# Antibody mutations against a Phyllobacterium DUF6894 family protein

Target, a DUF6894 family protein from Phyllobacterium: MFQKRKECMGRYYFDLENGDGKTLDEEGVELADHAGAIKEASRIVTDLARDELMEIGKGKIWLTIRKSDGNILAVASLVFDTKYIDHQPVGES

Starting antibody Fv, numbered sequentially along each chain: VH: QVQLVQSGAEVKETGESLNISCKVSGNSSTDFLVSWVRQMPGNGLEWMGRIDSDDSITNYRPSFQGHVTISADKSTSTAYLQWRSLKASDTAMYYCARRQTKLIPGQYPAYIYKIWGQGTMVTVSS VL: EIVMTQSPLTLPVTPGAPASISCRSSQSLVLSNGNSRLDWYLQKPGQSPQLLIYLASNRESGVPDRFSGSGSGTDFTLKISRVEAEDVGVYYCMQSLRGIDFGQGTRLEIK

Folding the sequences together gives this model.
């Protein structure tokens, strides 16, 4: 009952670019398959977005999923911004 | 490898202005977030504030607000700590430290200060 | 501001003996995911601070496994299982949940 796919289990690397600059993942993480890697990327981006919104109020997150053979599997990204409004909008209910 | 190189030691007199620098080298991105930390002689570490190079937004410890100016020049990858009028109590070692996002497998991402400058000793007399 | 209180402030230790440093924060440092934004630094004589532990218990790359961090919320501990001569210096806890605050430092000395 076990399914094994050629690109399933392996080590995946999550290279990040955000307000702190670029961070290359030197360690990687063992994951069951590509779907697992994409799910992990979604969790990372979501966690970073929560922190960066609370601390800075804006950000751009660019996360590249790199496989052990060096090939790119996917890129997950999120752009968010919070802007102050100096004046009360006229005519709002 | 990313490194922080600070400007050299300064010997100044009370009332003089000063601008010390922290250059971020080896960073392929122009974005950085740098904090300044003071260490008075014989004392512990004291966070002064930080600068986000992308939009130049600064955050200061309240006790330093209005006493120093933190700034950055993204085009030269350099952060600055500036005084308009030095006091004897400004005699200290000043460190810059770069924030880095650390991704932890299966855990919450961390923001860490792993990379520190070598320090700039500022001595203010008279 | 969050007040960070370390104890002891001076810690003389016989080589090879264990050491333990306490850090207490005036407010909880817990993130929504249960992690605490508490880091430990060592400043060796004449050097810049170096990161040892982040998020209370994670050892930074290159830090010997004789260093361990524990605790959550407001009470944290750094332990050194077997102190070596190279461990001499001042240890700081640091909170980064709301701004940044350092403890007063703990000077570890060989006796």
């Amino acid at each position: 009952m076990f399914q094994k796919r050629k690109e399933c289990m392996g080590r995946y690397y999550f290279d990040l670019e955000n307000g702190d600059g670029k961070t290359l993942d030197e360690e990687g993480v063992e994951l069951a398959d590509h779907a697992g890697a994409i799910k992990e990327a979604s969790r990372i981006v979501t966690d970073l977005a929560r922190d960066e919104l609370m601390e800075i109020g804006k950000g751009k997150i660019w996360l590249t999923i790199r496989k052990s053979d060096g090939n790119i599997l996917a890129v997950a990204s999120l752009v968010f911004d919070t802007k102050y409004i100096d004046h009360q909008p006229v005519g709002e209910s | 490898q990313v490194q922080l190189v600070q400007s050299g030691a300064e010997v100044k007199e009370t009332g003089e202005s000063l601008n010390i620098s922290c250059k971020v080298s080896g960073n392929s991105s122009t974005d950085f977030l740098v904090s300044w930390v003071r260490q008075m002689p014989g004392n512990g570490l004291e966070w002064m504030g930080r600068i986000d190079s992308d939009d130049s937004i600064t955050n200061y410890r309240p006790s330093f607000q209005g006493h120093v100016t933190i700034s950055a020049d993204k085009s030269t990858s350099t952060a600055y700590l500036q005084w308009r009028s030095l006091k004897a109590s400004d005699t200290a070692m000043y460190y810059c430290a770069r924030r880095q996002t650390k991704l932890i497998p299966g855990q919450y991402p961390a923001y860490i200060y792993k990379i520190w400058g070598q320090g700039t000793m500022v001595t203010v007399s008279s | 501001e969050i007040v960070m209180t370390q104890s002891p402030l001076t810690l003389p230790v016989t080589p090879g003996a264990p050491a333990s440093i306490s850090c207490r924060s005036s407010q909880s440092l817990v993130l929504s995911n249960g992690n605490s934004r508490l880091d430990w630094y060592l400043q060796k004589p004449g050097q810049s601070p170096q990161l040892l532990i982040y998020l209370a218990s994670n050892r930074e790359s290159g830090v010997p496994d004789r260093f361990s961090g524990s605790g959550s919320g407001t009470d944290f501990t750094l332990k050194i299982s077997r102190v070596e001569a190279e461990d001499v210096g001042v240890y700081y806890c640091m909170q980064s949940l709301r701004g940044i605050d350092f403890g007063q430092g703990t000077r570890l000395e060989i006796k």

All structures and binding outcomes here are computed predictions; none has been measured.

## Trial 1: VH Tyr108Trp

In CDR-H3, Tyr108 lies against target helix residues Asp47 and Asp51 and hydrogen-bonds to Asp51. What happens with tryptophan's larger ring?

Prediction: Computed binding goes down, and the starting design stays. Trp108 keeps only the Asp47 contact. VH Arg99 and Tyr111 now reach target Glu52, but that apparently does not make up for losing Asp51.

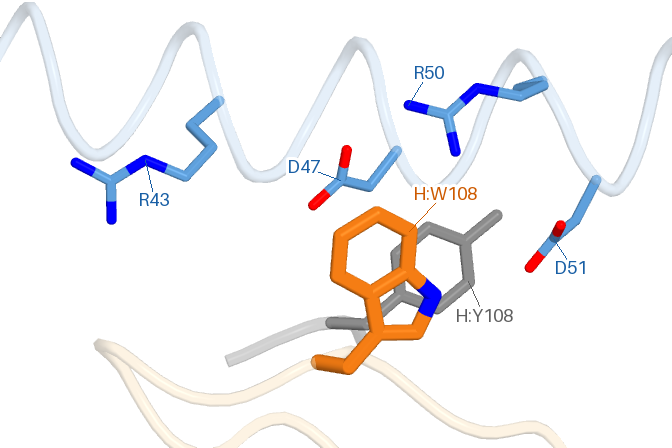
VH Tyr108Trp near target Asp47 and Asp51, with the old side chain gray, the new one orange and target residues blue. Here and below, any dashes link polar atoms that lie close in one sampled model; only those that persist from model to model count as bonds in the text.

## Trial 2: VH Arg50Asn

Arg50 of CDR-H2 forms a salt bridge with target Glu55. How does a short, neutral asparagine compare?

Prediction: Computed binding is about the same, so arginine remains. Asn50 has no stable target contact. The bridge may be dispensable because VH Arg99 and VL Arg37 also pair with Glu55.

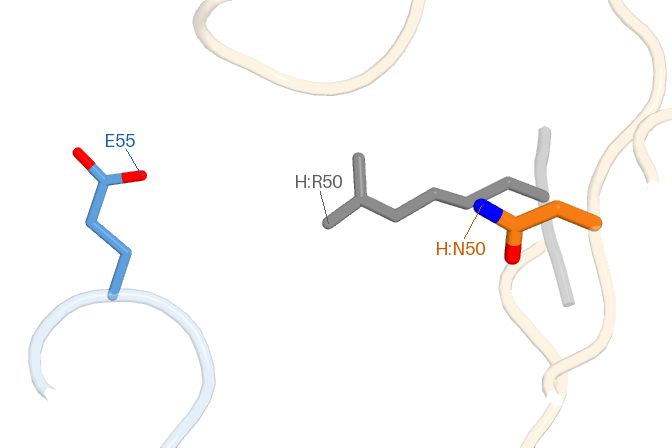
VH Arg50Asn beside target Glu55.

## Trial 3: VH Phe32Tyr

Phe32 of CDR-H1 only grazes target loop residues Gly19 and Asp20. What does adding a hydroxyl do?

Prediction: The model sees little difference, and phenylalanine stays. Tyr32 is just as peripheral. Elsewhere, VH Tyr108 hydrogen-bonds to the backbone of target Asp47 and VH Tyr111 to target Asp51, without evident benefit.

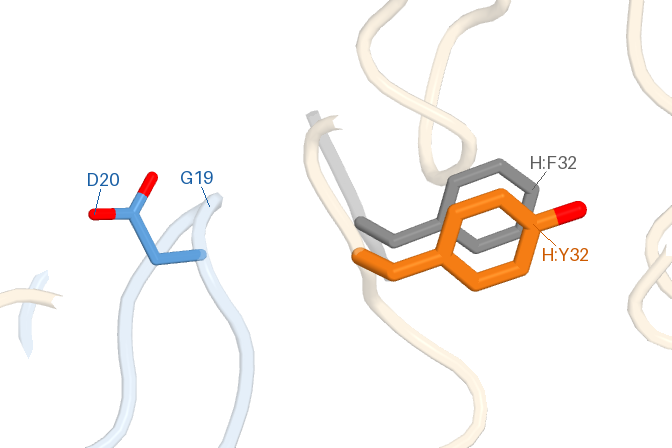
VH Phe32Tyr near target Gly19 and Asp20.

## Trial 4: VH Ser29Asp

Ser29 of CDR-H1 rests on target Gly21 and Lys22. How does an acid fare near that lysine?

Prediction: It leaves computed binding roughly level and is not kept. Asp29 forms no lasting contact, while VL Ser32 gains a hydrogen bond to target Arg50. The serine's contacts probably contribute little.

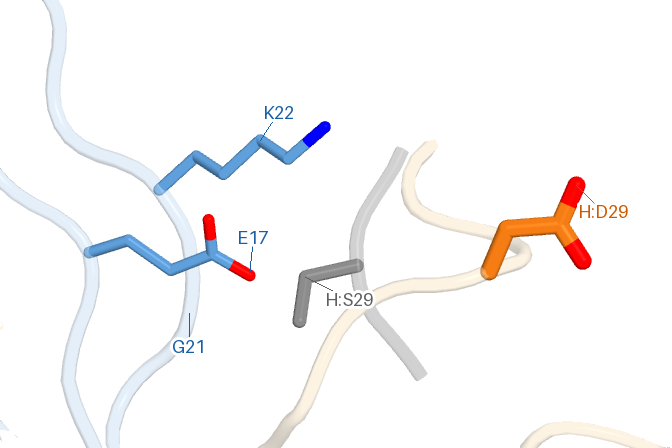
VH Ser29Asp near target Glu17, Gly21 and Lys22.

## Trial 5: VH Asp54Asn

Asp54 of CDR-H2 has no consistent contact with the target. Does removing its charge matter?

Prediction: The variant is about as likely to bind, by the model, so the starting design stands. Asn54 merely brushes target Lys60. The hydrogen bond from VH Tyr111 to target Asp51 appears again, still without an overall gain.

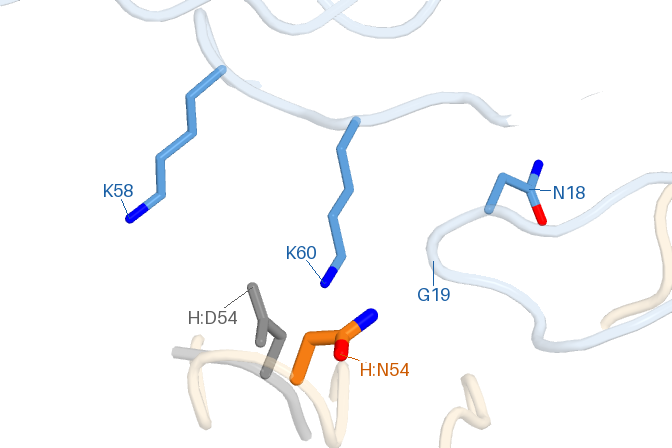
VH Asp54Asn near target Lys58 and Lys60.

## Trial 6: VH Gly106Phe

Gly106 of CDR-H3 lightly touches target Glu40 and Arg43. What follows when it acquires an aromatic side chain?

Prediction: The mutation is predicted to improve binding, and this becomes the best design so far. Phe106 packs against target Val29, Leu31 and Glu40, and its backbone hydrogen-bonds to Glu40. VH Tyr111 also bonds to target Asp51. The ring likely helps by covering nonpolar surface that glycine cannot reach.

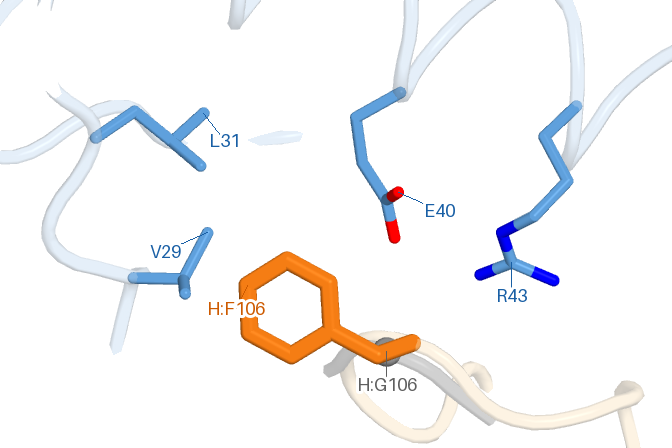
VH Gly106Phe among target Val29, Leu31, Glu40 and Arg43.

## Trial 7: VH Pro105Ala

Next to Phe106, Pro105 sits against target Val29. What is the effect of alanine here?

Prediction: The variant is a poorer predicted binder, so proline stays. Ala105 still touches Val29. VH Asp31 gains a salt bridge to target Lys60 and VH Thr101 meets target Leu48, but VH Tyr111 loses its hydrogen bond to target Asp51. With the local contact preserved, proline's contribution may be to restrain the loop's backbone.

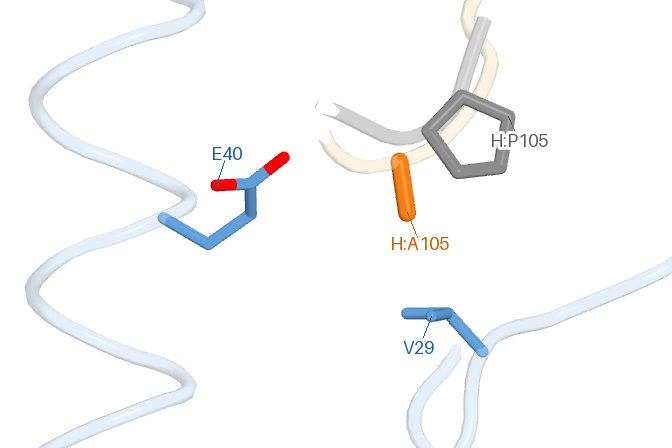
VH Pro105Ala near target Val29 and Glu40.

## Trial 8: VH Phe106Asn

Phe106 contacts target Val29, Leu31 and Glu40. How does a smaller, polar residue do in its place?

Prediction: Asparagine makes the design less likely to bind, by the model, and Phe106 is retained. Like the original glycine, Asn106 only skims target Glu40 and Arg43, and the bond from VH Tyr111 to target Asp51 disappears. This supports the idea that nonpolar bulk is what helps here.

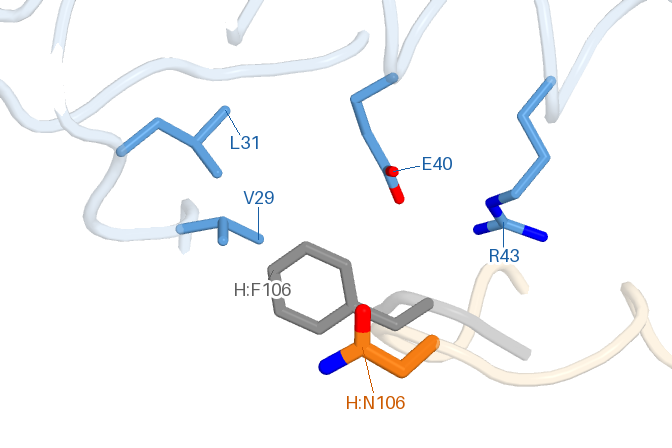
VH Phe106Asn among target Val29, Leu31, Glu40 and Arg43.

## Trial 9: VH Pro105Ile

Pro105 touches target Val29 from within CDR-H3. What about the bulkier, branched isoleucine?

Prediction: Computed binding drops, and proline is kept. Ile105 reaches target Phe14, Val29 and Glu40, but VH Phe106 loses Val29 and VH Tyr111 loses its bond to target Asp51. Since smaller and larger replacements both fare worse, loop shape probably matters more here than added contact.

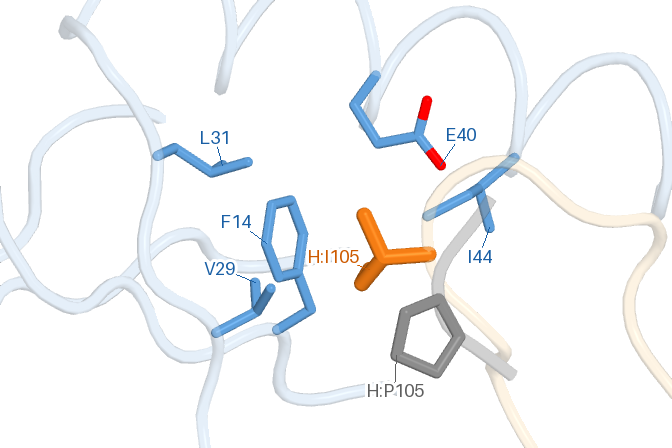
VH Pro105Ile among target Phe14, Val29 and Glu40.

## Trial 10: VH Ile57Asp

Ile57 of CDR-H2 leans on target strand residue Lys58. What does an opposite charge do?

Prediction: Computed binding hardly moves, so isoleucine remains. Asp57 keeps the contact and adds a salt bridge to Lys58. The attraction may be offset by the cost of stripping water from the charged groups.

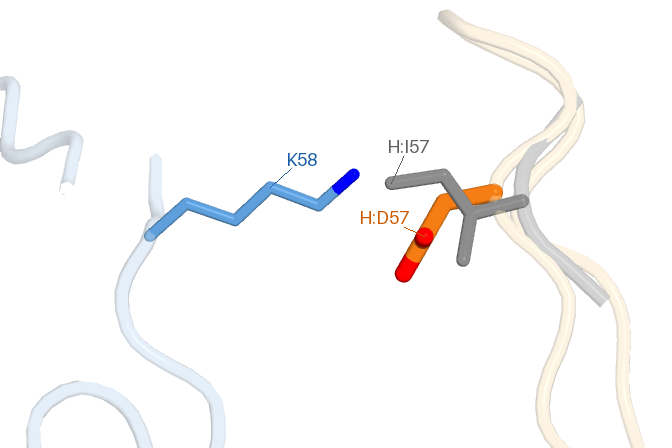
VH Ile57Asp beside target Lys58.

## Trial 11: VH Gln107Tyr

Gln107 of CDR-H3 hydrogen-bonds to target Arg43 through its own backbone. What changes with a tyrosine side chain?

Prediction: This is a better predicted binder and, carrying Phe106 and Tyr107, becomes the best design so far. Tyr107 keeps the backbone bond, packs against target Phe14, Asp25, Gly28, Val29 and Ile44, and hydrogen-bonds to Asp25 and the Gly28 backbone. Tyrosine seems suited to this mixed surface, with its ring on nonpolar residues and its hydroxyl near polar partners.

The fit also shifts. VH Thr101 gains a backbone bond to target Thr23 and VH Ile104 meets target Glu27, while VH Phe106 gives up target Val29, Leu31 and its backbone bond to Glu40.

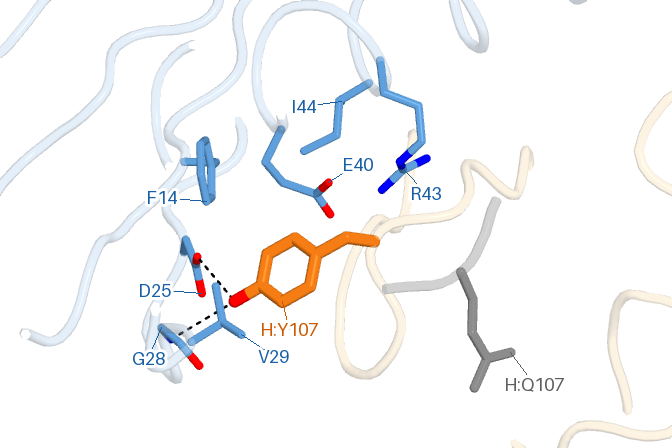
VH Gln107Tyr among target Phe14, Asp25, Gly28, Val29, Arg43 and Ile44, with the old binder laid onto the new pose.

## Trial 12: VH Asp54Asn

In the best design so far, Asp54 just brushes target Lys60. How does asparagine behave in this setting?

Prediction: Computed binding is again essentially unchanged, and aspartate stays. Asn54 has no persistent contact. The charge seems to matter little in either background.

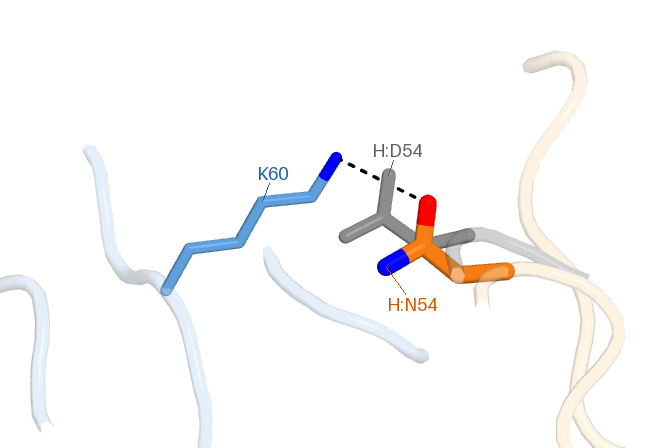
VH Asp54Asn near target Lys60.

## Trial 13: VH Ser29Glu

Ser29 now only grazes target Gly21 and Lys22. What does glutamate, with its longer reach, do here?

Prediction: The variant is neither a better nor a poorer predicted binder, so serine remains. Glu29 brushes Lys22 without forming a salt bridge, and VH Asp55 stops packing against target Lys58. Neither acid finds a firm partner from position 29.

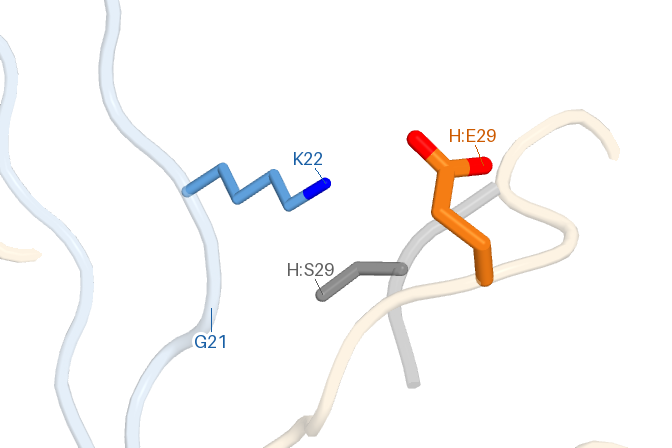
VH Ser29Glu near target Gly21 and Lys22.

## Trial 14: VH Tyr111Trp

Tyr111 of CDR-H3 lies on target Leu48 and Asp51 and hydrogen-bonds to Asp51. How does tryptophan compare?

Prediction: It is predicted to impair binding, and tyrosine is retained. Trp111 spreads over target Leu48, Asp51, Glu52 and Glu55 but lacks the hydrogen bond. VH Thr101 gains target Leu48 and VL Ser32 gains target Arg50, while VH Leu103 loses target Leu16. The larger ring may nudge the loop out of place as well as costing the polar contact.

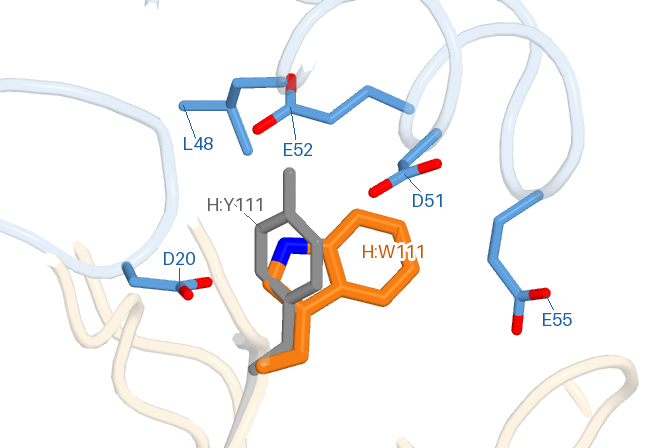
VH Tyr111Trp among target Leu48, Asp51, Glu52 and Glu55.

## Trial 15: VH Asp52Tyr

Asp52 of CDR-H2 makes only glancing contact with target Gly19. What happens when an aromatic ring replaces the acid?

Prediction: Computed binding goes up, making this the best design so far. Tyr52 packs against target Ile56, and VH Asp31 settles against target Gly19, although VH Asp55 no longer packs on target Lys58. Covering the isoleucine plausibly helps, as may removing a negative charge near an acidic surface.

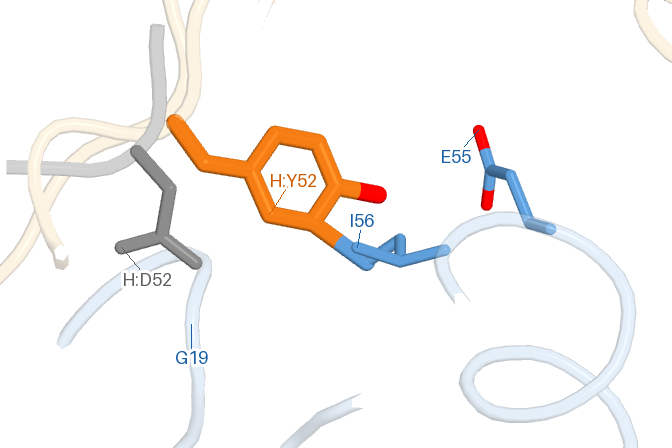
VH Asp52Tyr near target Gly19, Glu55 and Ile56.

## The final design and what the target wants

The best design overall carries VH Asp52Tyr, Gly106Phe and Gln107Tyr. It is a far better predicted binder than the starting design, and its interface is modelled with confidence.

Final sequence: VH: QVQLVQSGAEVKETGESLNISCKVSGNSSTDFLVSWVRQMPGNGLEWMGRIYSDDSITNYRPSFQGHVTISADKSTSTAYLQWRSLKASDTAMYYCARRQTKLIPFYYPAYIYKIWGQGTMVTVSS VL: EIVMTQSPLTLPVTPGAPASISCRSSQSLVLSNGNSRLDWYLQKPGQSPQLLIYLASNRESGVPDRFSGSGSGTDFTLKISRVEAEDVGVYYCMQSLRGIDFGQGTRLEIK

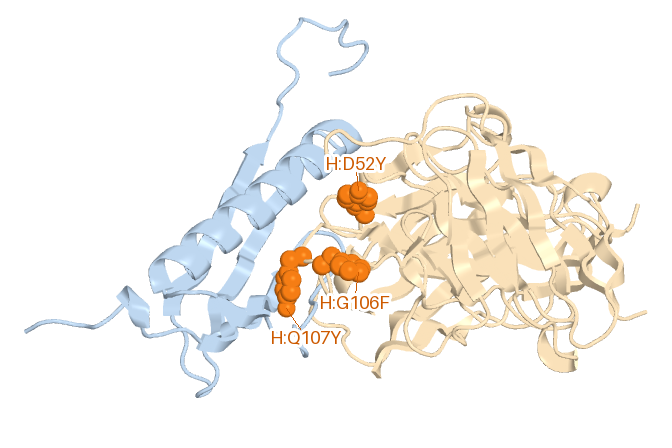
The final complex, with the target pale blue, the binder pale orange and side chains that differ from the start as orange spheres.

The predictions favor an interface carried by CDR-H3, with aromatic residues added where the original side chains did little. VH position 107 suits tyrosine, which covers target Phe14, Val29 and Ile44 while bonding to Asp25 and Gly28. VH position 106 prefers phenylalanine to glycine or asparagine, though that comparison precedes the shift in its contacts caused by Tyr107. In CDR-H2, position 52 favors tyrosine against target Ile56.

The predictions also favor keeping VH Pro105, probably for loop shape, and tyrosine at VH 108 and 111 along the target helix. In the final model, Tyr108 rests on target Arg43 and Tyr111 bonds to target Asp51. Other VH contacts persist but go untested: Arg98, Arg99 and Thr101 engage target Asp20, Leu103 covers target Leu16 and Ile44, and Pro109 lies on target Asp47 and Leu48.

The changes to avoid, by the model, are tryptophan at VH 108 or 111, alanine or isoleucine at 105, and asparagine at 106. Charge changes at VH 29, 50, 54 and 57 make little predicted difference. Extra contacts appear to pay off when they cover the target's nonpolar patches and leave the central loop well seated.